The site considered here on the putative methyltransferase YcgJ, from Cyanobacteriota, poses a problem of mixed chemistry. Its loops set acidic side chains beside small nonpolar patches, while a strand and a helix contribute arginines and a lysine. A binder must cover this surface while compensating the charged and polar groups that it takes out of water.

Target sequence: MDTLTAKTQLFDHWAPSYDWLLPSVFYQAIHLRLLDYIQLSDSAKVLDIGCGTGRLLNRLAQAYPHLQGTGLDLSPEMLHQARLSNRHGDRLRFVRGISHTIPTEDEQFEGVFSTISFLHYPEPERVFKQVYRVLKLQGRFYLVDYATPLGTLFPQSSMAKMQFYSGQAREQLGNQANLRCEAHQHLIGPVLLSIFVRDA

The starting design is a nanobody of 115 residues: QVQLVESGGALVQPGGSLRLSCAASGFTGSIDLGRWYRQAPGKEREWVAGMLREIDEISYEDSVKGRFTISRDDARNTVYLQMNSLKPEDTAVYYCNVVRDRSYWGQGTQVTVSS

The predicted pose of the binder on its target:
Amino acid sequence: MDTLTAKTQLFDHWAPSYDWLLPSVFYQAIHLRLLDYIQLSDSAKVLDIGCGTGRLLNRLAQAYPHLQGTGLDLSPEMLHQARLSNRHGDRLRFVRGISHTIPTEDEQFEGVFSTISFLHYPEPERVFKQVYRVLKLQGRFYLVDYATPLGTLFPQSSMAKMQFYSGQAREQLGNQANLRCEAHQHLIGPVLLSIFVRDA
Amino acid sequence: QVQLVESGGALVQPGGSLRLSCAASGFTGSIDLGRWYRQAPGKEREWVAGMLREIDEISYEDSVKGRFTISRDDARNTVYLQMNSLKPEDTAVYYCNVVRDRSYWGQGTQVTVSS
């Protein structure tokens, strides 16, 4: 048994999940750091792509008492949990969809978020074009994801299904979709926030 | 260039039925996201129904659930809205919307429900 197989088996045992304390704490820390860089009006409309169980949206709704949030996820099971965990009534709603064909209207959102979800998307260029479509003028896209596989604890089998984008690669995706990269911010370890703005 | 043409709007009595069609032309490939909107006089345009082809997801605005059915014909690149049990409050111009790299809109077709 080689060392890579042994590490992969150990990592599978400790793999992050929404139900495990250690991964939950890590994601909460990322969400807290993200709040330091968000620019939203008091009653902003926001979209969370790959919203999972809705933790970021609930945190945003707590921080912005008049915010209206939409969570998008492919998984009916995640959306079911998100609706059960929702603490903000009809200010948050959860819809089933895919990231490269976002089922919301044009120019609706002041902020769009993707946190630790973009690495799973097979068509990143289409996702950026959809984000451009649904953002309001001067709206921002907050892309939070691992910039490198180094320093992650994902199983090797899971990493084979993931795509990691450096800040430069993200800027190229943004430029192709008419989204200007405003900033990059390292949040925790290999996790990079990239902020894009729709100028036109 | 992508163009959408709606048809099927008419004057009908309450309780009647209509089928709206939205024929897409000037593009290649299937319609991925097809939607219907409506705009009543003096009101903002509102979403009515939507269909996301890739995952077979269909959704309706609450007031039309059970009465309206969205469907598609991929061979004809056409999206339909079957409207049953029509009420006077369904009176509006109905618009087809298709999403690809951006939103495309039809010209609208008038539906009037009146005795």

Residues are numbered sequentially along each chain, not by an antibody scheme. All structures here are computed, and every statement about binding is a prediction drawn from their interfaces, with nothing measured. Each mutant is made from, and compared with, the working design, meaning the best one so far. Swaps always refer to the binder.

Arg35→Lys + Ile55→Val is predicted to bind far more weakly than the starting design. Arg35, in CDR1, hydrogen-bonds to the backbone of target Thr104, and Ile55, in CDR2, rests against target Leu74, Arg96, Gly97 and Ile98. Lysine keeps the charge without the guanidinium group, and valine is one carbon smaller. The mutant cannot be placed reliably on the target, and neither swap can be singled out.

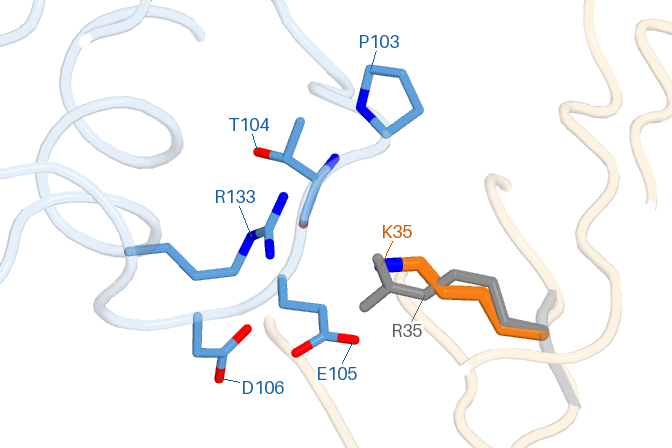
Arg35→Lys is overlaid on the earlier pose, with the old side chain in gray, the new one in orange, and target residues including Thr104 and Arg133 in blue. Here and below, any dashes link polar atoms that lie close in one sampled model; the text goes by what most predictions agree on, which may be fewer bonds.

Leu52→Thr + Val99→Met gives a large predicted loss. In the working design, Leu52 of CDR2 lies against target Gly97, Ile98 and Thr101, while Val99 of CDR3 meets target Arg133. Shortening one side chain and lengthening the other may spoil the fit in either place, but the mutant has no dependable modelled position to examine.

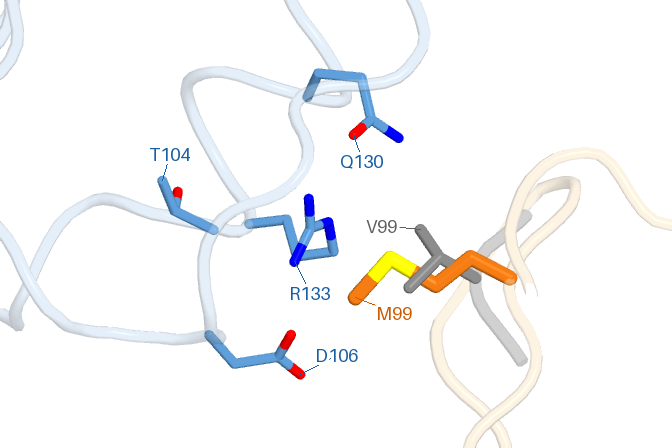
Val99→Met is superimposed on the earlier pose near target Thr104, Asp106, Gln130 and Arg133.

Arg35→Asn alone is predicted to be severely damaging. Asparagine holds no lasting contact with the target, and the binder shifts: its framework Tyr37 loses a hydrogen bond to target Glu105, and its Leu52 leaves target Gly97. The long reach of Arg35 to the loop backbone thus appears to steady other contacts, despite the positive charge of target Arg133 nearby.

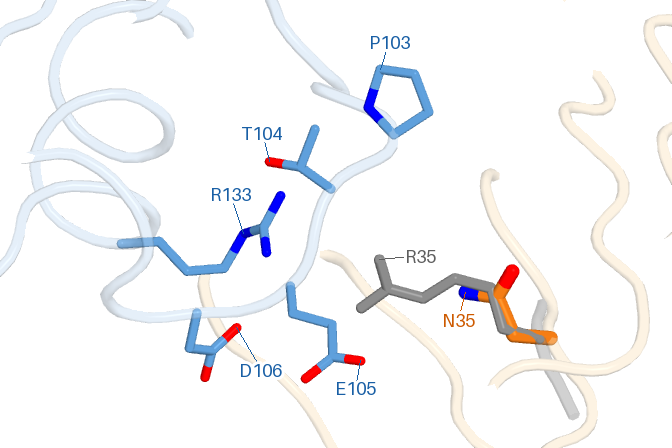
Arg35→Asn is shown with target residues Pro103 to Asp106 and Arg133.

Asp32→Tyr + Glu54→Asp is predicted to bind much more weakly. Asp32 forms a salt bridge with target Arg126, and Glu54 lies on target Ile98 while hydrogen-bonding to His100. Tyrosine lacks the charge for the bridge and aspartate may fall short of the histidine, although the mutant complex is too uncertain to confirm either explanation.

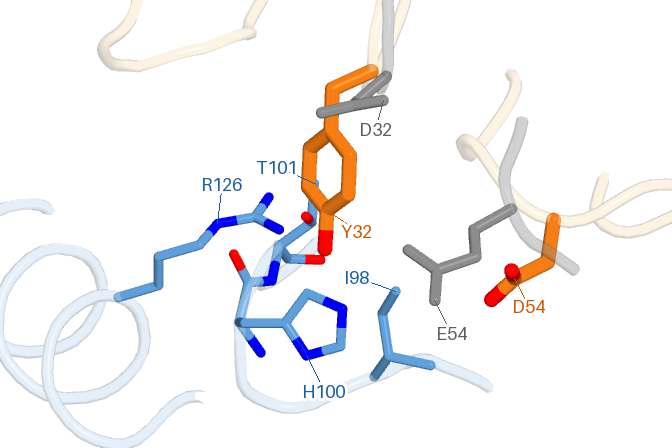
Asp32→Tyr + Glu54→Asp is overlaid on the earlier pose beside target Ile98, His100, Thr101 and Arg126.

Ile55→Lys brings a predicted loss. The isoleucine's packing against target Leu74, Arg96, Gly97 and Ile98 disappears, the lysine finds no consistent partner, and the binder sits differently. A positive charge is probably ill suited to a largely nonpolar patch bordered by an arginine.

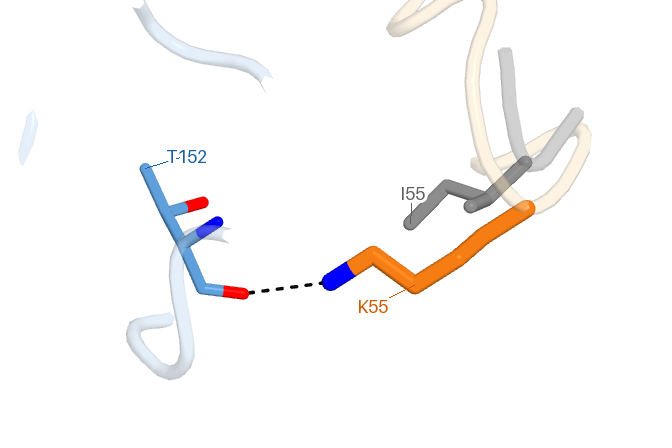
Ile55→Lys is shown with target Thr152, the earlier binder being superimposed on the new pose.

Leu33→Met is predicted to bind more weakly. Leucine touches both Thr101 and Pro103 in the target loop, whereas methionine retains only Pro103. Since both side chains are nonpolar and similar in size, the branched shape of leucine seems to be what matters.

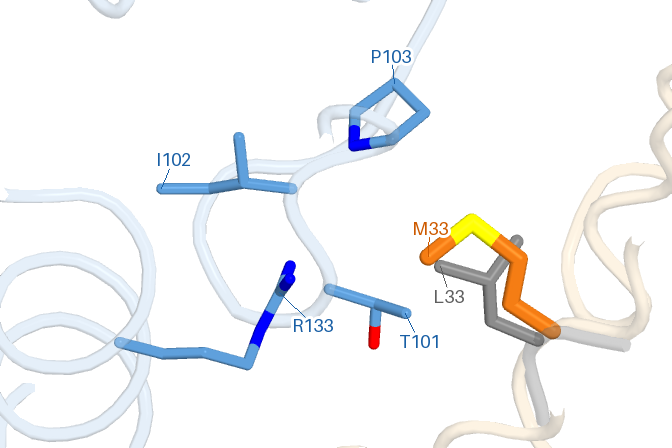
Leu33→Met appears beside target Thr101, Ile102, Pro103 and Arg133.

For Asp101→Gly + Ser103→Ile, the predicted loss is large. Binder Asp101 only grazes target Lys129, while Ser103 hydrogen-bonds to target Asp106. Isoleucine has no hydroxyl for that bond, and glycine may loosen CDR3. No trustworthy arrangement emerges for the mutant, and the two effects cannot be separated.

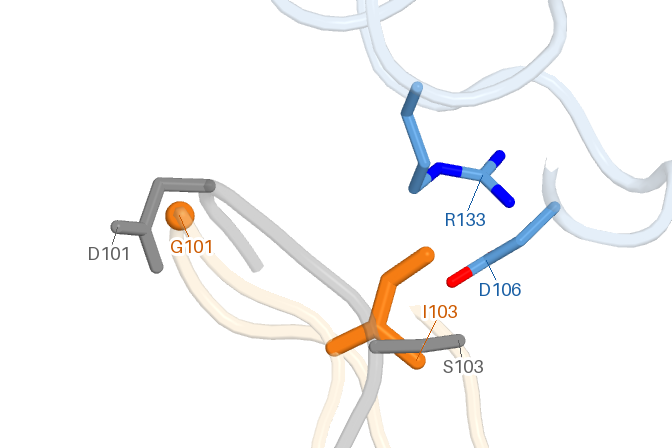
Asp101→Gly + Ser103→Ile is laid over the earlier pose with target Asp106 and Arg133.

Asp101→Glu + Arg102→Trp is predicted to bind more tightly. Binder Arg102 scarcely reaches target Arg133, which shares its charge, whereas tryptophan hydrogen-bonds to target Asp106 and lies against Asp106, Glu107, Tyr132 and Arg133. The longer Glu101 brushes target Gln130 and Arg133 as well as Lys129. Added packing, removal of a positive charge and the acid's greater reach could each contribute. Both swaps enter the working design.

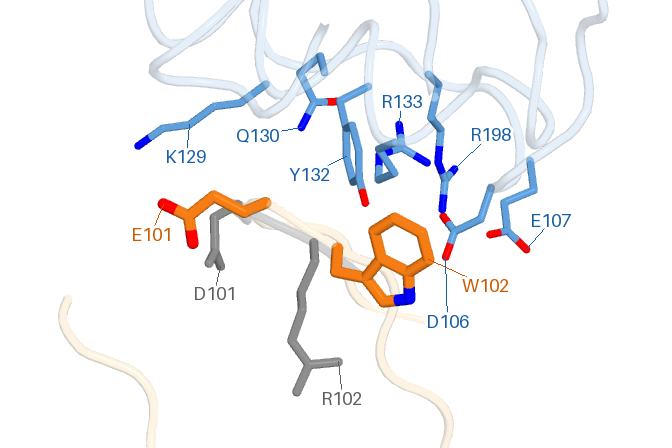
Asp101→Glu + Arg102→Trp is shown among target residues including Asp106, Glu107, Lys129, Tyr132 and Arg133.

Val99→Tyr is predicted to be highly damaging. The compact valine sits against target Arg133, and with tyrosine the binder no longer takes up a well-defined position. The likeliest reading is that there is too little room here for an aromatic ring.

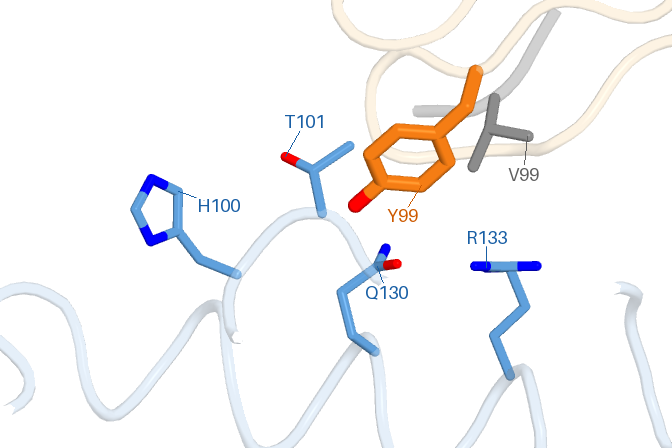
Val99→Tyr is overlaid on the earlier pose near target His100, Thr101, Gln130 and Arg133.

Glu57→Asp produces a predicted loss. Glutamate lies along target Arg96 and forms a salt bridge with it, while aspartate makes only glancing contact. The charge is unchanged, which points to the missing methylene group and the reach it provides.

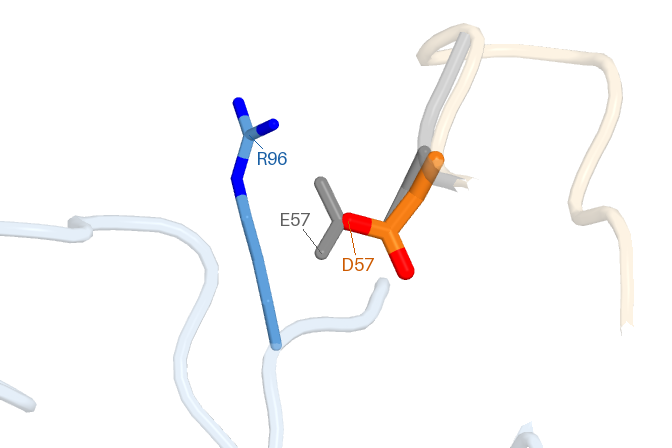
Glu57→Asp is shown opposite target Arg96.

Ile55→Glu + Glu57→Phe is predicted to bind far more weakly. The pair puts a charge where Ile55 covers the patch around target Leu74 and Ile98, and removes the acid that pairs with target Arg96. This exchange of nonpolar and acidic roles plausibly mismatches both spots, but the mutant's placement is unresolved.

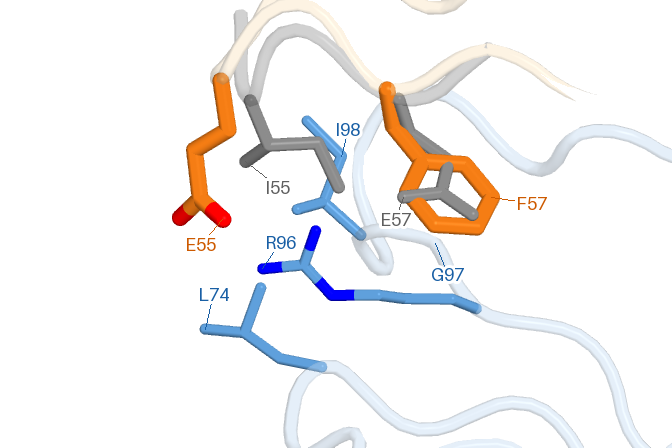
Ile55→Glu + Glu57→Phe is superimposed on the earlier pose with target Leu74, Arg96, Gly97 and Ile98.

Leu52→Gln yields a predicted gain and is carried into the working design. Glutamine trades the leucine's packing against target Gly97, Ile98 and Thr101 for a hydrogen bond to the backbone of Arg96 and contact with Pro103. Its length and amide tip appear to suit a spot where target backbone is accessible. Other contacts adjust and may also contribute. Target Thr101 now touches binder Asp32 instead of Leu33, the backbone hydrogen bond to target Gln130 passes from binder Arg100 to Glu101, and Arg100 comes near the similarly charged target Arg126.

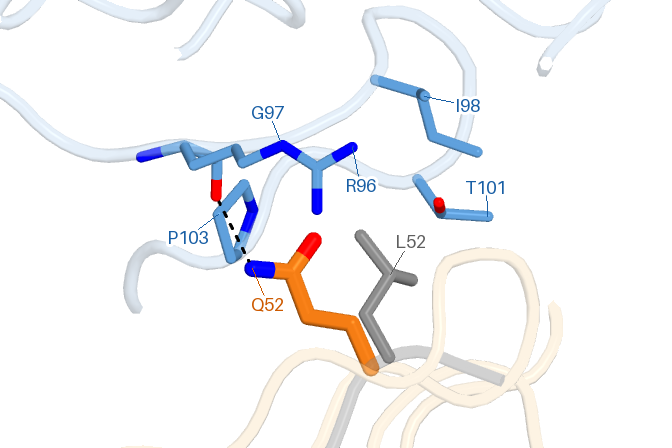
Leu52→Gln appears with target Arg96, Gly97, Ile98, Thr101 and Pro103.

Asp32→Glu + Ile55→Leu is predicted to be damaging. Glu32 still touches target Thr101 but loses the salt bridge to Arg126, while Leu55 meets the same target residues as isoleucine. Binder Glu54 also ceases to lie close to target Glu123, which should if anything relieve repulsion. The broken bridge is the most visible explanation, although a poorer fit of leucine is not excluded.

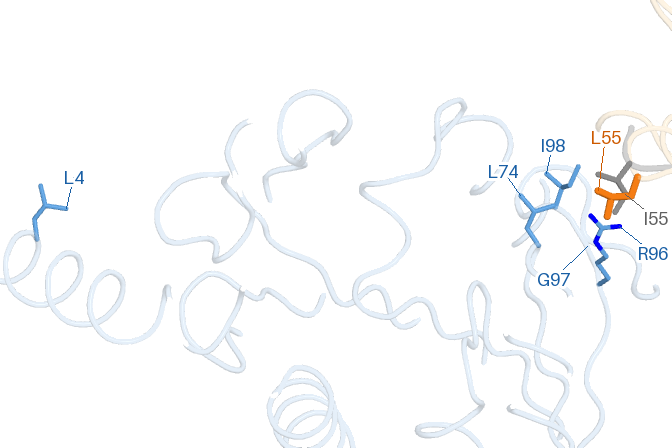
Ile55→Leu is shown with target Leu4, Leu74, Arg96, Gly97 and Ile98.

Arg35→Ile causes a large predicted loss. In the working design, the arginine hydrogen-bonds to the backbone of both Pro103 and Thr104 of the target. An isoleucine side chain can make neither bond, and the complex becomes poorly defined. As with asparagine, removing the charge near target Arg133 does not seem to repay the loss of these bonds.

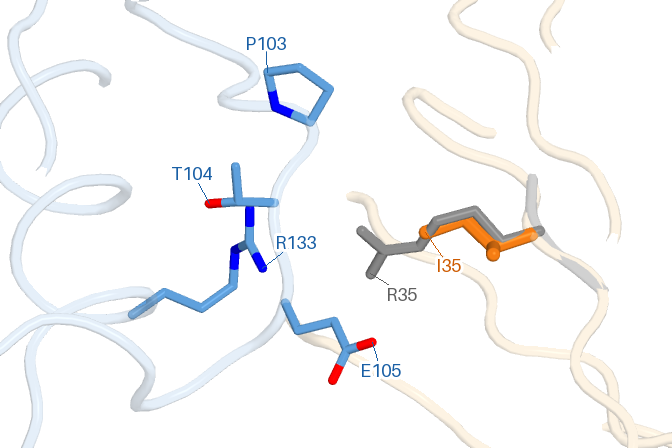
Arg35→Ile is laid over the earlier pose beside target Pro103, Thr104, Glu105 and Arg133.

Asp32→Tyr + Leu33→Phe is predicted to bind much more weakly. Asp32 touches target Thr101 and pairs with Arg126, and Leu33 rests on target Pro103. The swaps remove the charge and may crowd CDR1 against the target loop, though the mutant's modelled position is too doubtful to show this.

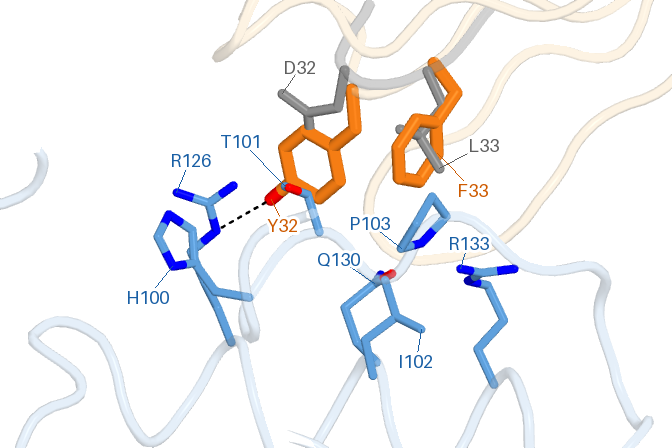
Asp32→Tyr + Leu33→Phe is shown with target residues including Thr101, Pro103 and Arg126.

Trp102→Glu is predicted to be tolerated, with binding about unchanged, and the working design keeps tryptophan. By this stage the ring packs only against target Tyr132, and glutamate makes no persistent contact. That packing therefore seems dispensable, so the earlier predicted gain may owe more to removing Arg102 or introducing Glu101.

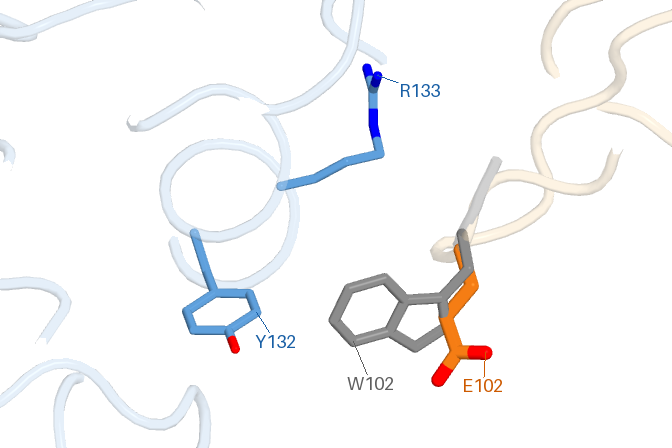
Trp102→Glu appears next to target Tyr132 and Arg133.

Glu101→Phe leads to a predicted loss. In the working design, Glu101 forms a salt bridge with target Lys129, and its backbone hydrogen-bonds to target Gln130. Phenylalanine preserves the backbone bond and leans on target Arg126, but this contact apparently does not make up for the lost charge pair.

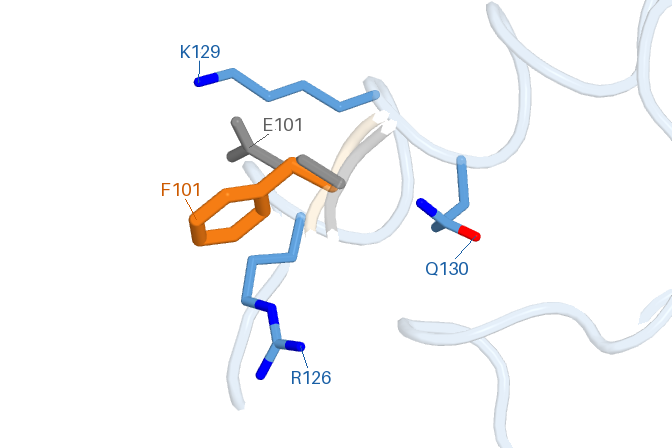
Glu101→Phe is shown with target Arg126, Lys129 and Gln130.

The best design overall carries Leu52→Gln + Asp101→Glu + Arg102→Trp. It is predicted to bind far more tightly than the starting design, and its interface is modelled with confidence.

Final sequence: QVQLVESGGALVQPGGSLRLSCAASGFTGSIDLGRWYRQAPGKEREWVAGMQREIDEISYEDSVKGRFTISRDDARNTVYLQMNSLKPEDTAVYYCNVVREWSYWGQGTQVTVSS

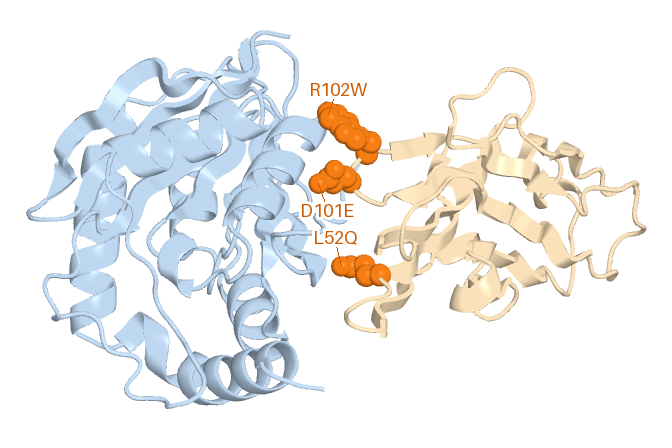
The whole final complex shows the target in pale blue and the binder in pale orange, with the side chains of Gln52, Glu101 and Trp102 as orange spheres.

For this target, the predictions favor a binder that reaches the target backbone with long polar side chains: arginine at position 35 for target Pro103 and Thr104, and glutamine at 52 for target Arg96. They also favor acids of suitable length opposite the basic residues, with binder Glu57 facing Arg96, Glu101 facing Lys129 and Asp32 facing Arg126, although the evidence for Asp32 comes only from paired swaps. Branched nonpolar side chains are preferred for packing, namely binder Leu33 on Pro103, Ile55 on the patch around Leu74 and Ile98, and Val99 on Arg133. Binder Tyr37, Glu54 and Ser103 add modelled hydrogen bonds whose individual worth is untested, while position 102 accepts either tryptophan or glutamate. The predictions argue against replacing Arg35, placing a charge at 55, shortening the acid at 57, removing the acid at 101, and introducing aromatic bulk at 99 or at 32 and 33 together.